Fitting a helical minibinder to the strands and loops of FlgA

How do you cover a greasy patch when it is ringed by charges? That is the problem at this site on FlgA, a flagellar basal body P-ring formation protein from Sphingomonadaceae. Its strands expose hydrophobic side chains alongside lysine and arginine, and the neighbouring loops mix aromatic and polar groups. A binder has to bury the hydrophobic surface without stranding charges or hydrogen-bonding groups.

Target sequence, possibly a single domain: MRILSKAGAACGLLCSWIGTPAQAQSWESLPALEQLLHQFLGKDQGETGGARHGIDSRLRLKKCPASPVIEKRDESLAIIHCEQLNWRISVPLVRHQNAGQRASSQTLVKRGQAILLVVEKDGFTISRQMLADRSGGLGDTIPVRSFPRSQPIMAEITGEGRVTLPSF

Starting binder, 64 residues: SSLEDRFERLYKELRPLAKPSEEEEARKFERAFKKAAKKGAEEDMRAILILMASFLEEVKERAA

Computed backbone of the complex, before any changes:
Amino acid sequence: MRILSKAGAACGLLCSWIGTPAQAQSWESLPALEQLLHQFLGKDQGETGGARHGIDSRLRLKKCPASPVIEKRDESLAIIHCEQLNWRISVPLVRHQNAGQRASSQTLVKRGQAILLVVEKDGFTISRQMLADRSGGLGDTIPVRSFPRSQPIMAEITGEGRVTLPSF
Amino acid sequence: SSLEDRFERLYKELRPLAKPSEEEEARKFERAFKKAAKKGAEEDMRAILILMASFLEEVKERAA
């Protein structure tokens, strides 16, 4: 590992320049988003103030024509969004000791609770009552179901008794 | 497109099972899907497909 980082890396970088076309694919790079988020937060994933978990690798986000905008909604949640393509993702943050004591990780959805899944987009709103498989707080992704034995869908907690689909 | 084909298959599967209220709900999904398709908003189309598939599963459970 260290040997590859020292002398060999210089040759590898030159090869990368030759073989790396500028962003030919139409999908946003999730590792690049994680790097932008890391730069914005100044903390590694799992550190206090950093992202609680990585961005869901199953997300398919069209490449933002401009750089995605990152904003810190509060001490427990960051938002990455593309205004031009109208996508966004929520990333839960690891709470500070003080933030945890005062703003506490409030449970907003309890396991087994009947909750409202709401998807609001430009020109339509769809809402459905669902059952939560797991408890969670703001920005957590939890499984939700139409009924106890149905196939779950992953949903992001947006408020008390409220979830939405994770952004693409 | 394959997204439109998937929606059509779900809708076809739902129609013989749906009560009038469920048919009305399915029309809401259809309107939303067609609007998203006109704009080329594939992320919205996929979201609607997920919800429609979940709704169909619920209708099947009721009808069983």
């Amino acid at each position: 590992m260290r040997i590859l980082s020292k002398a060999g890396a210089a040759c590898g970088l030159l090869c990368s320049w030759i073989g790396t076309p500028a962003q030919a694919q139409s999908w946003e790079s999730l590792p690049a988003l994680e790097q932008l988020l890391h730069q914005f937060l100044g903390k590694d994933q799992g550190e206090t103030g950093g992202a609680r978990h990585g961005i869901d690798s199953r997300l398919r986000l069209k490449k933002c024509p401009a750089s995605p905008v990152i904003e810190k909604r509060d001490e427990s949640l960051a938002i990455i969004h593309c205004e031009q393509l109208n996508w966004r993702i929520s990333v839960p943050l690891v709470r500070h000791q003080n933030a945890g004591q005062r703003a506490s990780s409030q449970t907003l959805v309890k396991r087994g609770q009947a909750i409202l899944l709401v998807v609001e987009k430009d020109g339509f709103t769809i809402s459905r009552q669902m059952l939560a498989d797991r408890s969670g707080g703001l920005g957590d992704t939890i499984p939700v179901r139409s009924f106890p034995r149905s196939q779950p869908i992953m949903a992001e907690i947006t408020g008390e008794g409220r979830v939405t689909l994770p952004s693409f | 497109s394959s997204l439109e084909d998937r929606f059509e298959r779900l809708y076809k599967e739902l129609r013989p099972l749906a009560k009038p209220s469920e048919e009305e709900e399915a029309r809401k999904f259809e309107r939303a899907f067609k609007k998203a398709a006109k704009k080329g908003a594939e992320e919205d189309m996929r979201a609607i497909l997920i919800l429609m598939a979940s709704f169909l599963e619920e209708v099947k459970e009721r009808a069983a």

Nothing here is measured in a lab: the structures are modelled and every effect is a computed prediction. Residues numbered above 100 belong to the target, and the rest to the binder.

At the start, the binder's second helix lies along the target's Asp122 to Ile126 stretch. The third helix puts Ile48, Ile50 and Leu51 on the hydrophobic patch and runs on past Arg128 to the loop around Phe147. Each mutant is made from the running best, initially this design, and compared with it.

The Lys39Arg/Glu42Tyr/Glu57Gly mutant should bind less tightly than the running best. Lys39 forms a salt bridge and a backbone hydrogen bond with Asp122, whereas arginine only grazes it. Glu57 lies against Phe147, Ser150 and Gln151 and hydrogen-bonds to the Gln151 backbone, nearly all of which glycine gives up. Position 42 makes no steady contact either way. Loosening both ends of the interface probably explains the drop.

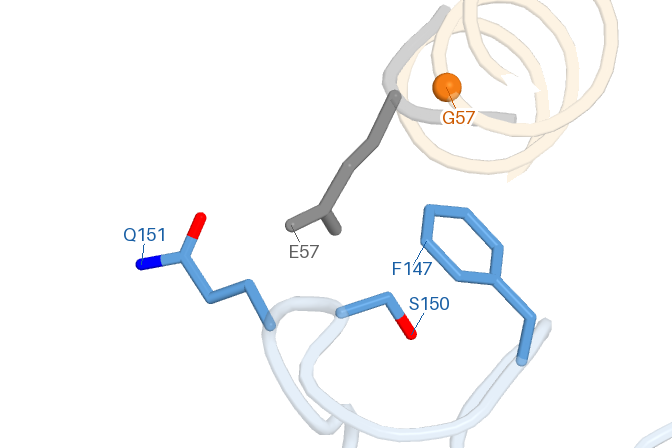
Glu57Gly beside Phe147, Ser150 and Gln151, with the old side chain gray, the new one orange and target residues blue. These views use one predicted model apiece and draw its polar contacts as dashes; the text goes by what most predictions agree on, which may be fewer bonds.

If the binder takes on Phe29Tyr/Lys35Ile/Leu51Ile, its engagement will likely be enhanced. Tyr29 keeps the Ile126 contact and also reaches Arg128, a suitable neighbour for a polar aromatic ring. Ile35 trades lysine's hydrogen bond to the Gly123 backbone for hydrophobic contact with Phe124. Ile51 loses Leu117 but retains Val119, Ile126 and Leu165. The credit can't be divided, and all three swaps go into the running best.

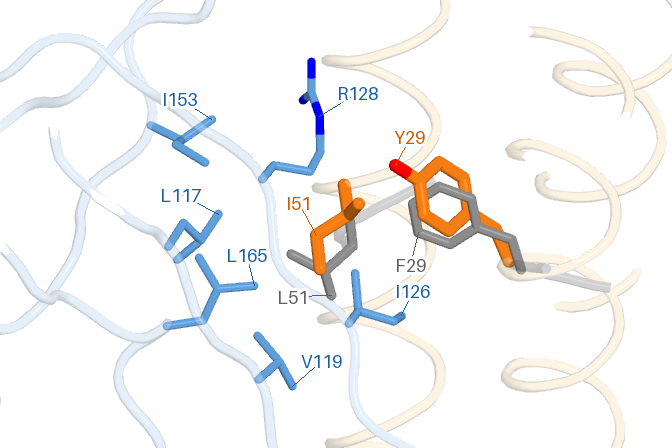
Leu51Ile and Phe29Tyr with Leu117, Val119, Ile126, Arg128 and Leu165.

The Ser54Asn/Glu58Asp/Glu61Arg mutant is built from that design, and it is predicted to be the weaker binder. Asn54 keeps serine's hydrogen bonds to Arg128 and Ser146 and adds the Gln151 backbone and Ile153. Asp58 still pairs with Arg128 while gaining Ser146 and Phe147, and Arg61 stays on Phe147. However, Glu57 comes away from Phe147 and Ser150, so the new contacts may come at a neighbour's expense.

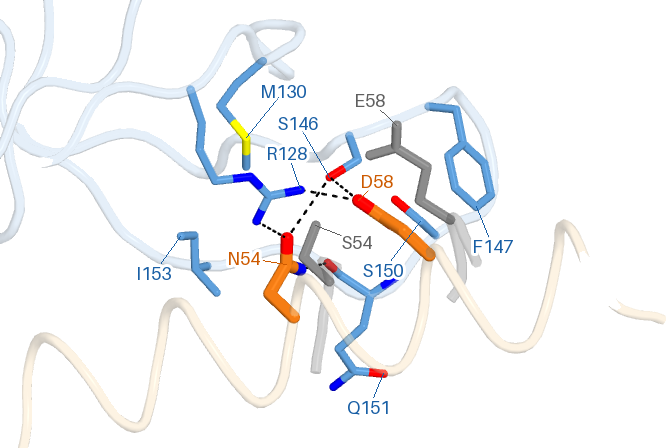
Ser54Asn and Glu58Asp among Arg128, Ser146, Phe147, Gln151 and Ile153.

Ala32Gln/Lys39Leu should bind much less tightly than the running best. Ala32 sits against Phe124 and Ile126, while the longer, polar glutamine touches only Phe124. Leucine can offer Asp122 neither a charge nor a side-chain hydrogen bond, and that contact disappears. Ile35 also leaves Phe124, suggesting that the second helix is less well seated.

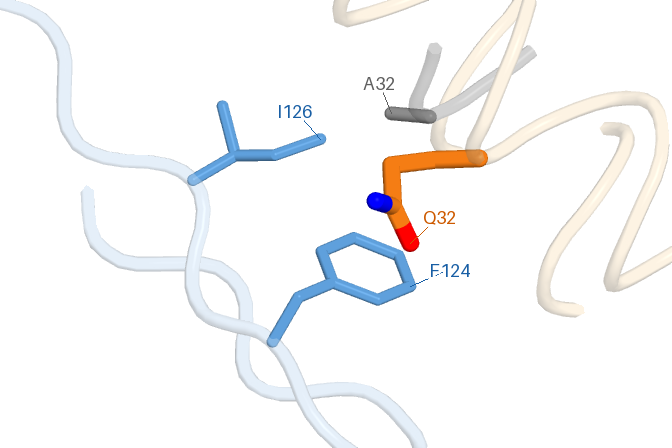
Ala32Gln next to Phe124 and Ile126.

With Tyr29His/Glu57Asp, engagement will likely be impaired. Histidine holds Ile126 but no longer reaches Arg128. Aspartate keeps the charge at 57, yet it loses Ser150 and the Gln151 hydrogen bond and only brushes Phe147. Both replacements are shorter, so lost reach is a plausible cause.

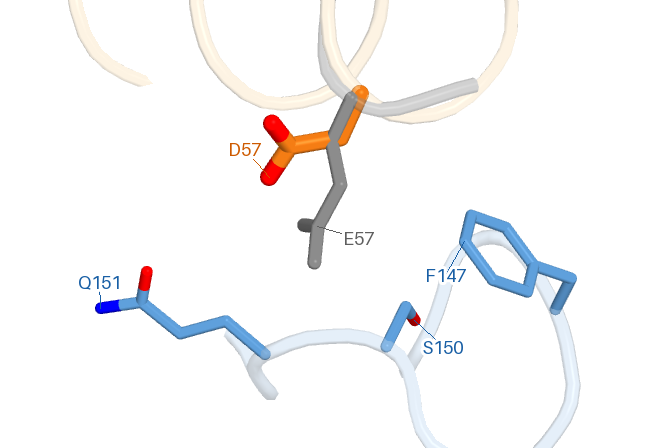
Glu57Asp near Phe147, Ser150 and Gln151.

Glu43His/Glu57Tyr comes out as a far weaker binder in the prediction. His43 touches Ser167, as the glutamate does. Tyr57 covers Phe147 and Ser150 but misses the Gln151 backbone, and Ile50 separates from Leu165. Small gains at Gly123 and Phe168 apparently don't compensate, and a ring at 57 may be a poor substitute for the hydrogen bond.

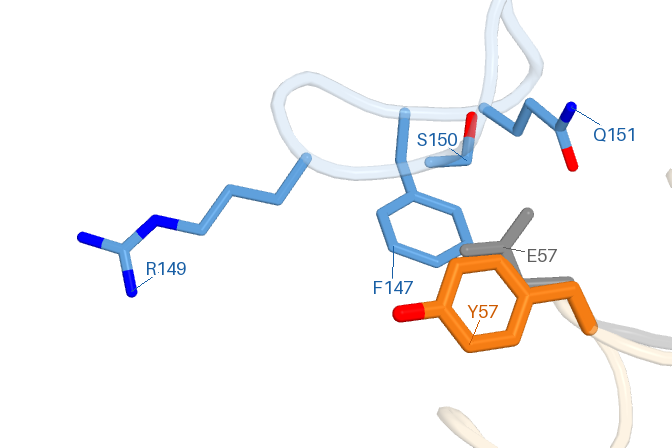
Glu57Tyr with Phe147, Ser150 and Gln151, the old binder laid onto the new pose.

The Ile48Val/Ile51Phe mutant should bind more tightly than the running best. Val48 keeps Phe124 and Ile126 despite being smaller. Phe51 retains Val119, Ile126 and Leu165, recovers Leu117 and extends to Ser127 and Arg128. Binder Glu25 now forms a salt bridge with Arg128, while Ser54 loses its hydrogen bond to it. A broad ring filling the patch is the likeliest explanation, though the valine may contribute. Both swaps are carried forward.

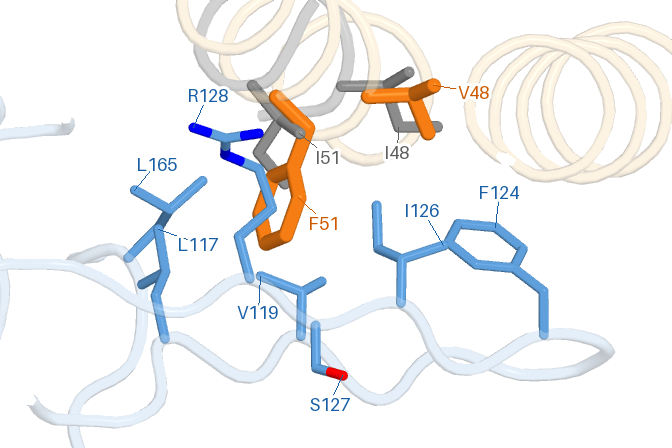
Ile51Phe and Ile48Val against Leu117, Val119, Phe124, Ile126, Arg128 and Leu165.

If this design takes on Leu3Asn/Asp44Glu, its engagement will likely be preserved. Position 3, in the first helix, has no steady target contact. Glu44 still lies against Lys121 and Phe124, but the salt bridge to Lys121 goes, as does the one between Lys39 and Asp122. Those ion pairs seem dispensable here, perhaps because water competes for them. The running best is unchanged.

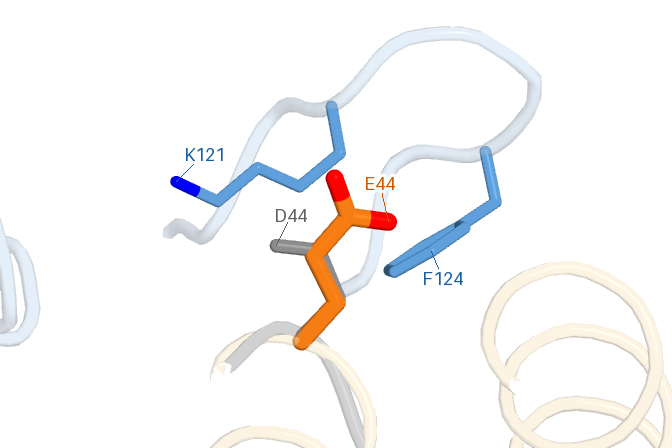
Asp44Glu beside Lys121 and Phe124, the old binder laid onto the new pose.

Lys12Arg/Lys34Arg/Glu58Asp is predicted to be neither stronger nor weaker. Positions 12 and 34 stay clear of the target and keep their charge. Asp58 maintains the Arg128 salt bridge and adds a hydrogen bond to Ser146, with no evident benefit, so Glu58 stays.

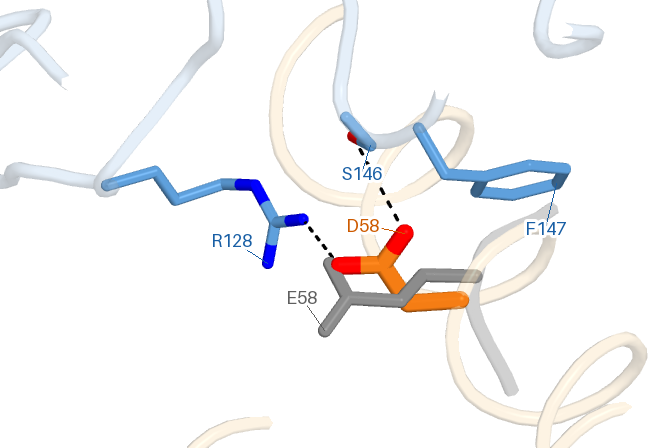
Glu58Asp with Arg128, Ser146 and Phe147.

Glu25Met/Tyr29Phe/Glu58Asp should bind far less tightly. Met25 touches Ile126 and Arg128 but cannot replace glutamate's salt bridge, and Phe29, lacking the hydroxyl, loses Arg128. Farther off, the Lys39 salt bridge and the contact between Asp44 and Phe124 go too. Asp58 still pairs with Arg128 and is tolerated in the previous mutant, so suspicion falls on removing the polar groups at 25 and 29.

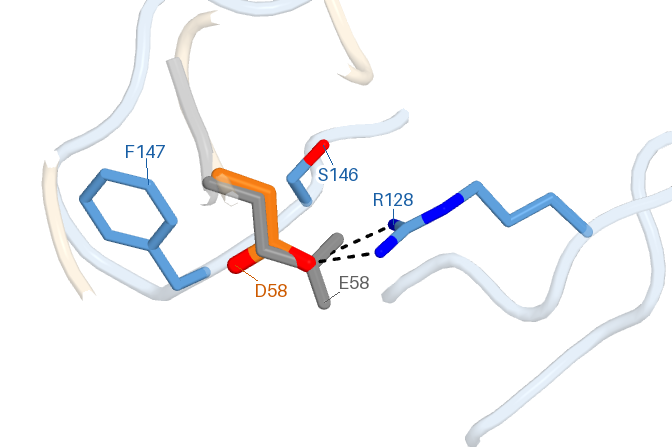
Glu58Asp near Arg128, Ser146 and Phe147.

With Glu58Asp/Glu61Tyr, engagement is expected to hold steady. The acid at 58 again pairs with Arg128, also touching Ser146, and tyrosine takes over glutamate's contact with Phe147. Setting one ring against another here brings no apparent gain, and neither swap is kept.

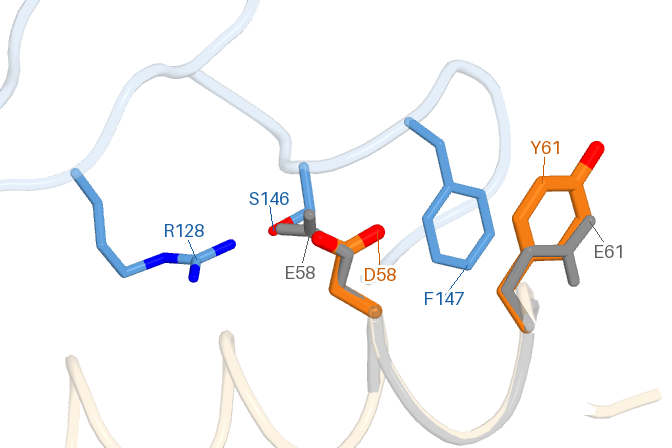
Glu58Asp and Glu61Tyr with Arg128, Ser146 and Phe147, the old binder laid onto the new pose.

Val48Glu/Phe55Met/Glu61Leu is predicted to be a much weaker binder. The originals touch Phe124 and Ile126 (Val48), Arg128 (Phe55) and Phe147 (Glu61). The mutant can't be placed reliably on the target, so there are no new contacts to read. On chemistry alone, the main suspect is Glu48, since burying a carboxylate against hydrophobic side chains is costly.

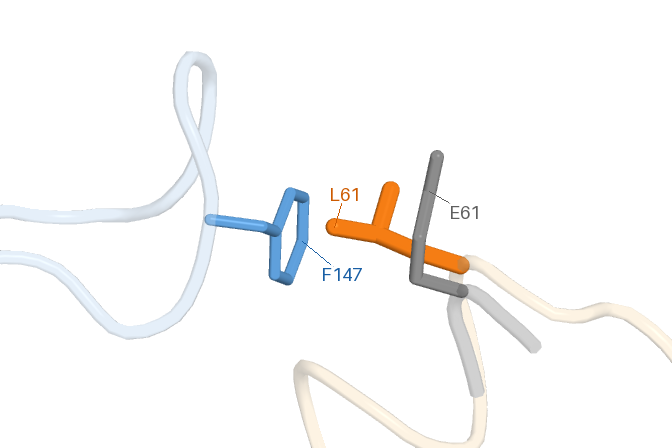
Glu61Leu beside Phe147, the mutant laid onto the earlier design's pose.

Met45Gln/Glu61Tyr should bind about as well as the running best. Neither residue at 45 steadily touches the target, and Tyr61 again replaces glutamate against Phe147. That contact apparently doesn't need a negative charge. The running best stays as it is.

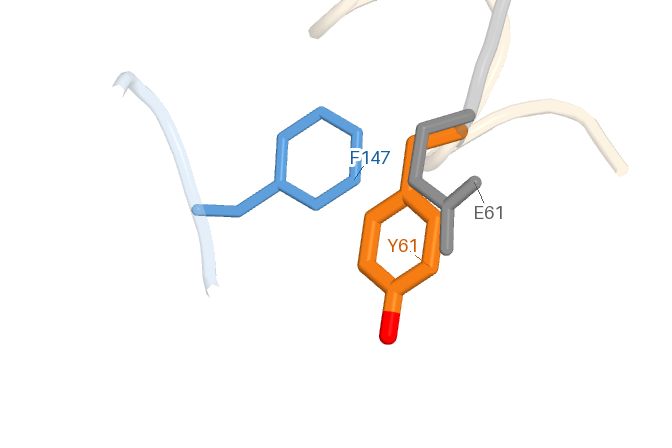
Glu61Tyr against Phe147.

If the binder takes on Ala32Gln/Glu43Lys, its engagement will likely be severely impaired. Gln32 adds Ile126 to alanine's Phe124 contact, but Tyr29 loses Ile126 and Ile35 loses Gly123 and Phe124. Lys43 leaves Phe168 and only skims Ser167 and the like-charged Lys121. Both mutants with Gln32 pull Ile35 off Phe124, which suggests crowding, although the charge reversal may also hurt.

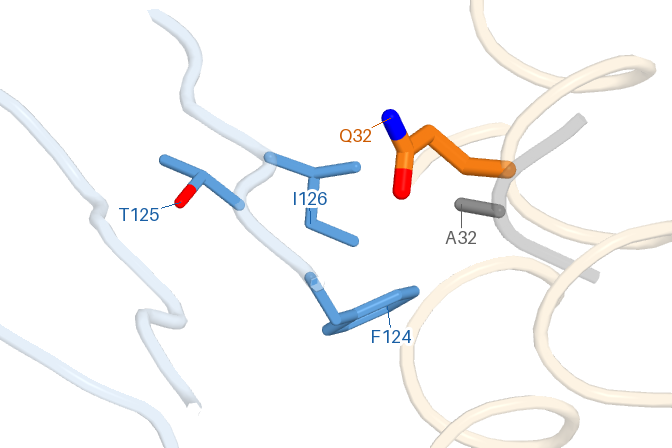
Ala32Gln beside Phe124, Thr125 and Ile126.

Glu43Ala/Asp44Trp is modelled as far weaker toward the target. Ala43 all but loses Phe168. Trp44 gives up the Lys121 salt bridge and spreads over Val119, Lys121, Phe124, Ile126 and Phe168. Meanwhile Val48 loses Phe124, Ile35 loses Gly123 and Lys39 loses its hydrogen bond to the Asp122 backbone. The bulky indole seems to win its contacts by displacing others.

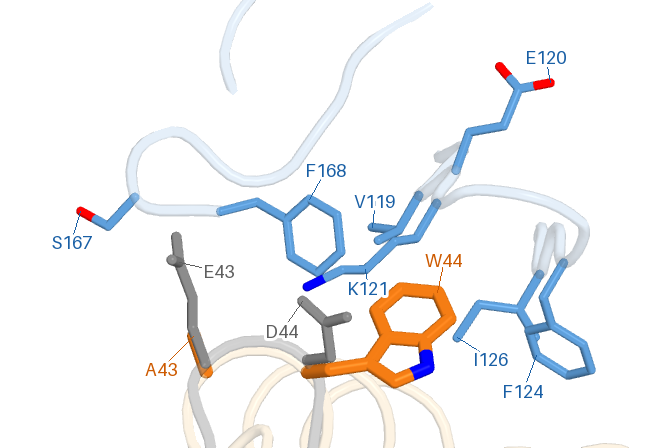
Asp44Trp and Glu43Ala among Val119, Lys121, Phe124, Ile126 and Phe168.

Ile50Val/Phe55Met/Glu57Arg should bind less tightly than the running best. Val50 keeps Leu165 but falls short of Ile153 and Phe168. Met55 stays against Arg128, though the Glu25 salt bridge goes and Tyr29 hydrogen-bonds to the arginine instead. Arg57 retains only Phe147, losing Ser150 and the Gln151 backbone. The losses at 50 and 57 could each account for the decline.

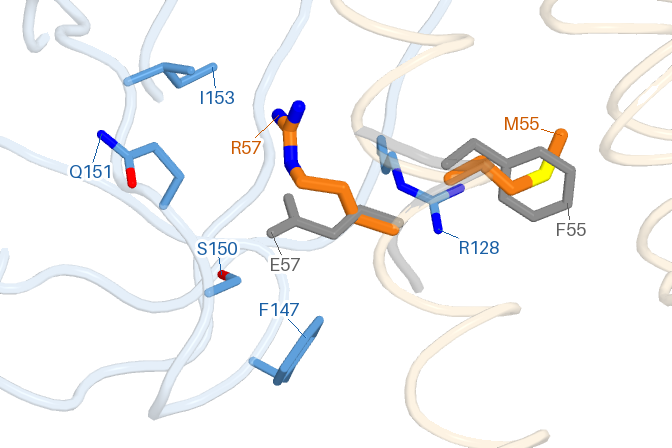
Glu57Arg and Phe55Met with Arg128, Phe147, Ser150 and Gln151.

With Glu25Trp/Val48Ile/Glu58Tyr, engagement will likely fall sharply. Ile48 touches Phe124 and Ile126 just as valine does. The larger change is at Arg128, which loses both acidic partners: Trp25 merely grazes Ser127, and Tyr58 lies against the arginine without balancing its charge. Tyr29 also leaves it for the Ser127 backbone. Aromatic rings appear to be no replacement for those carboxylates.

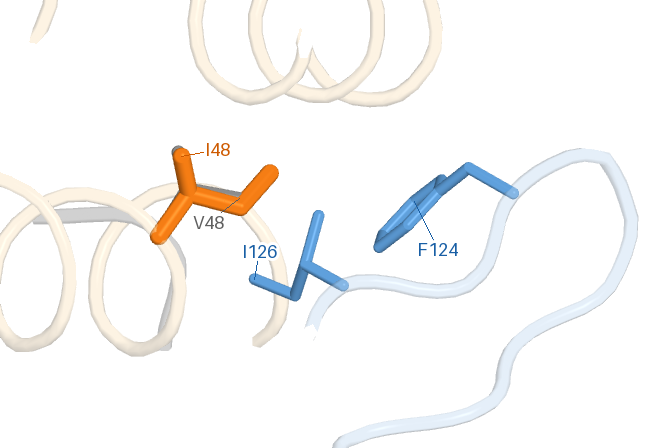
Val48Ile against Phe124 and Ile126.

Glu58Asp/Lys60Arg is predicted to be neither the stronger nor the weaker binder. Position 60 makes no steady contact before or after, and Asp58 keeps the Arg128 salt bridge while hydrogen-bonding to Ser146. Either acid seems to serve at 58, and the running best is retained.

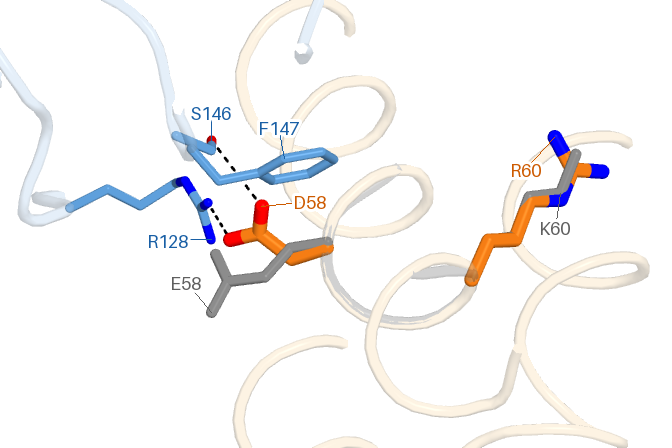
Glu58Asp and Lys60Arg with Arg128, Ser146 and Phe147, the old binder laid onto the new pose.

Asp44Gln/Ile50Met/Phe51Leu should bind much less tightly. Gln44 abandons Lys121 and Phe124 for Phe168, which Met50 loses while keeping Ile153 and Leu165. Leu51 gives up Val119 and Ser127, although its backbone hydrogen-bonds to Arg128. That arginine regains Ser54 but loses Glu25 and Tyr29. Thinner coverage of the patch and a disturbed arginine site probably both contribute.

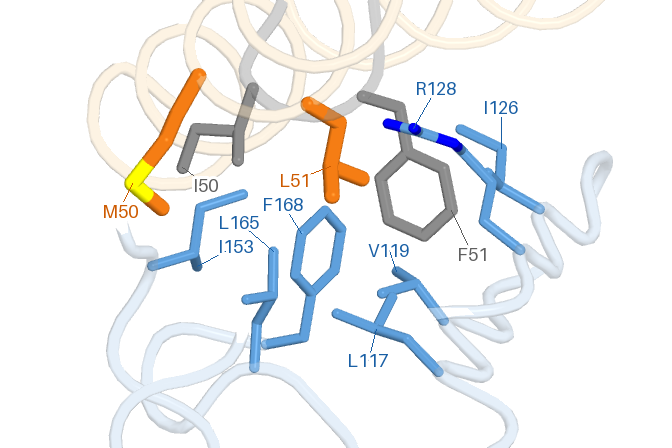
Phe51Leu and Ile50Met among Leu117, Val119, Ile126, Arg128, Ile153, Leu165 and Phe168.

The best design overall is therefore the start plus Phe29Tyr/Lys35Ile/Ile48Val/Leu51Phe. It is predicted to bind far better than the starting binder, with a confidently modelled interface.

Final sequence: SSLEDRFERLYKELRPLAKPSEEEEARKYERAFKIAAKKGAEEDMRAVLIFMASFLEEVKERAA

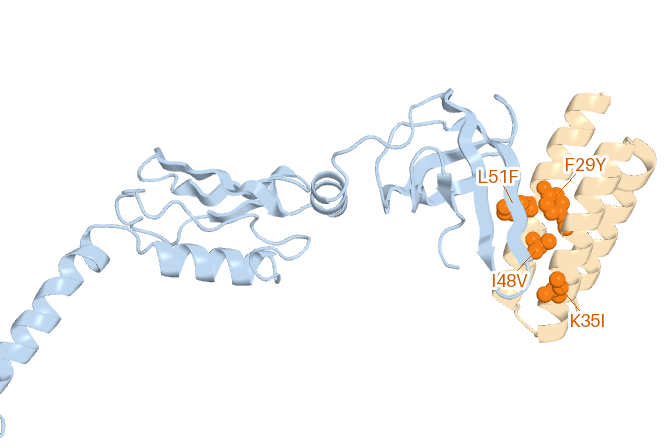
The final complex, with the target pale blue, the binder pale orange and side chains that differ from the start as orange spheres.

So what does this target want? Since the swaps come in groups, preferences at single positions are inferences. The predictions favor a hydrophobic centre: phenylalanine at 51 spanning Leu117, Val119, Ile126 and Leu165, isoleucine at 50 reaching Ile153 and Phe168, and a compact nonpolar residue at 48. Along the Phe124 strand, they favor a small alanine at 32 and isoleucine at 35.

Around that centre, they favor surrounding Arg128 with Glu25, Tyr29, Phe55 and either acid at 58. Glutamate suits 57, where every replacement tried loses the Gln151 backbone hydrogen bond. Lys39 by Asp122, Glu43 by Phe168, an acid at 44 and Ser54 by Ser146 complete the rim, while 61 accepts glutamate or tyrosine. The predictions argue against a charge at 48, extra bulk at 32 or 44, stripping Arg128 of its acids, and any swap that gains contacts by unseating its neighbours.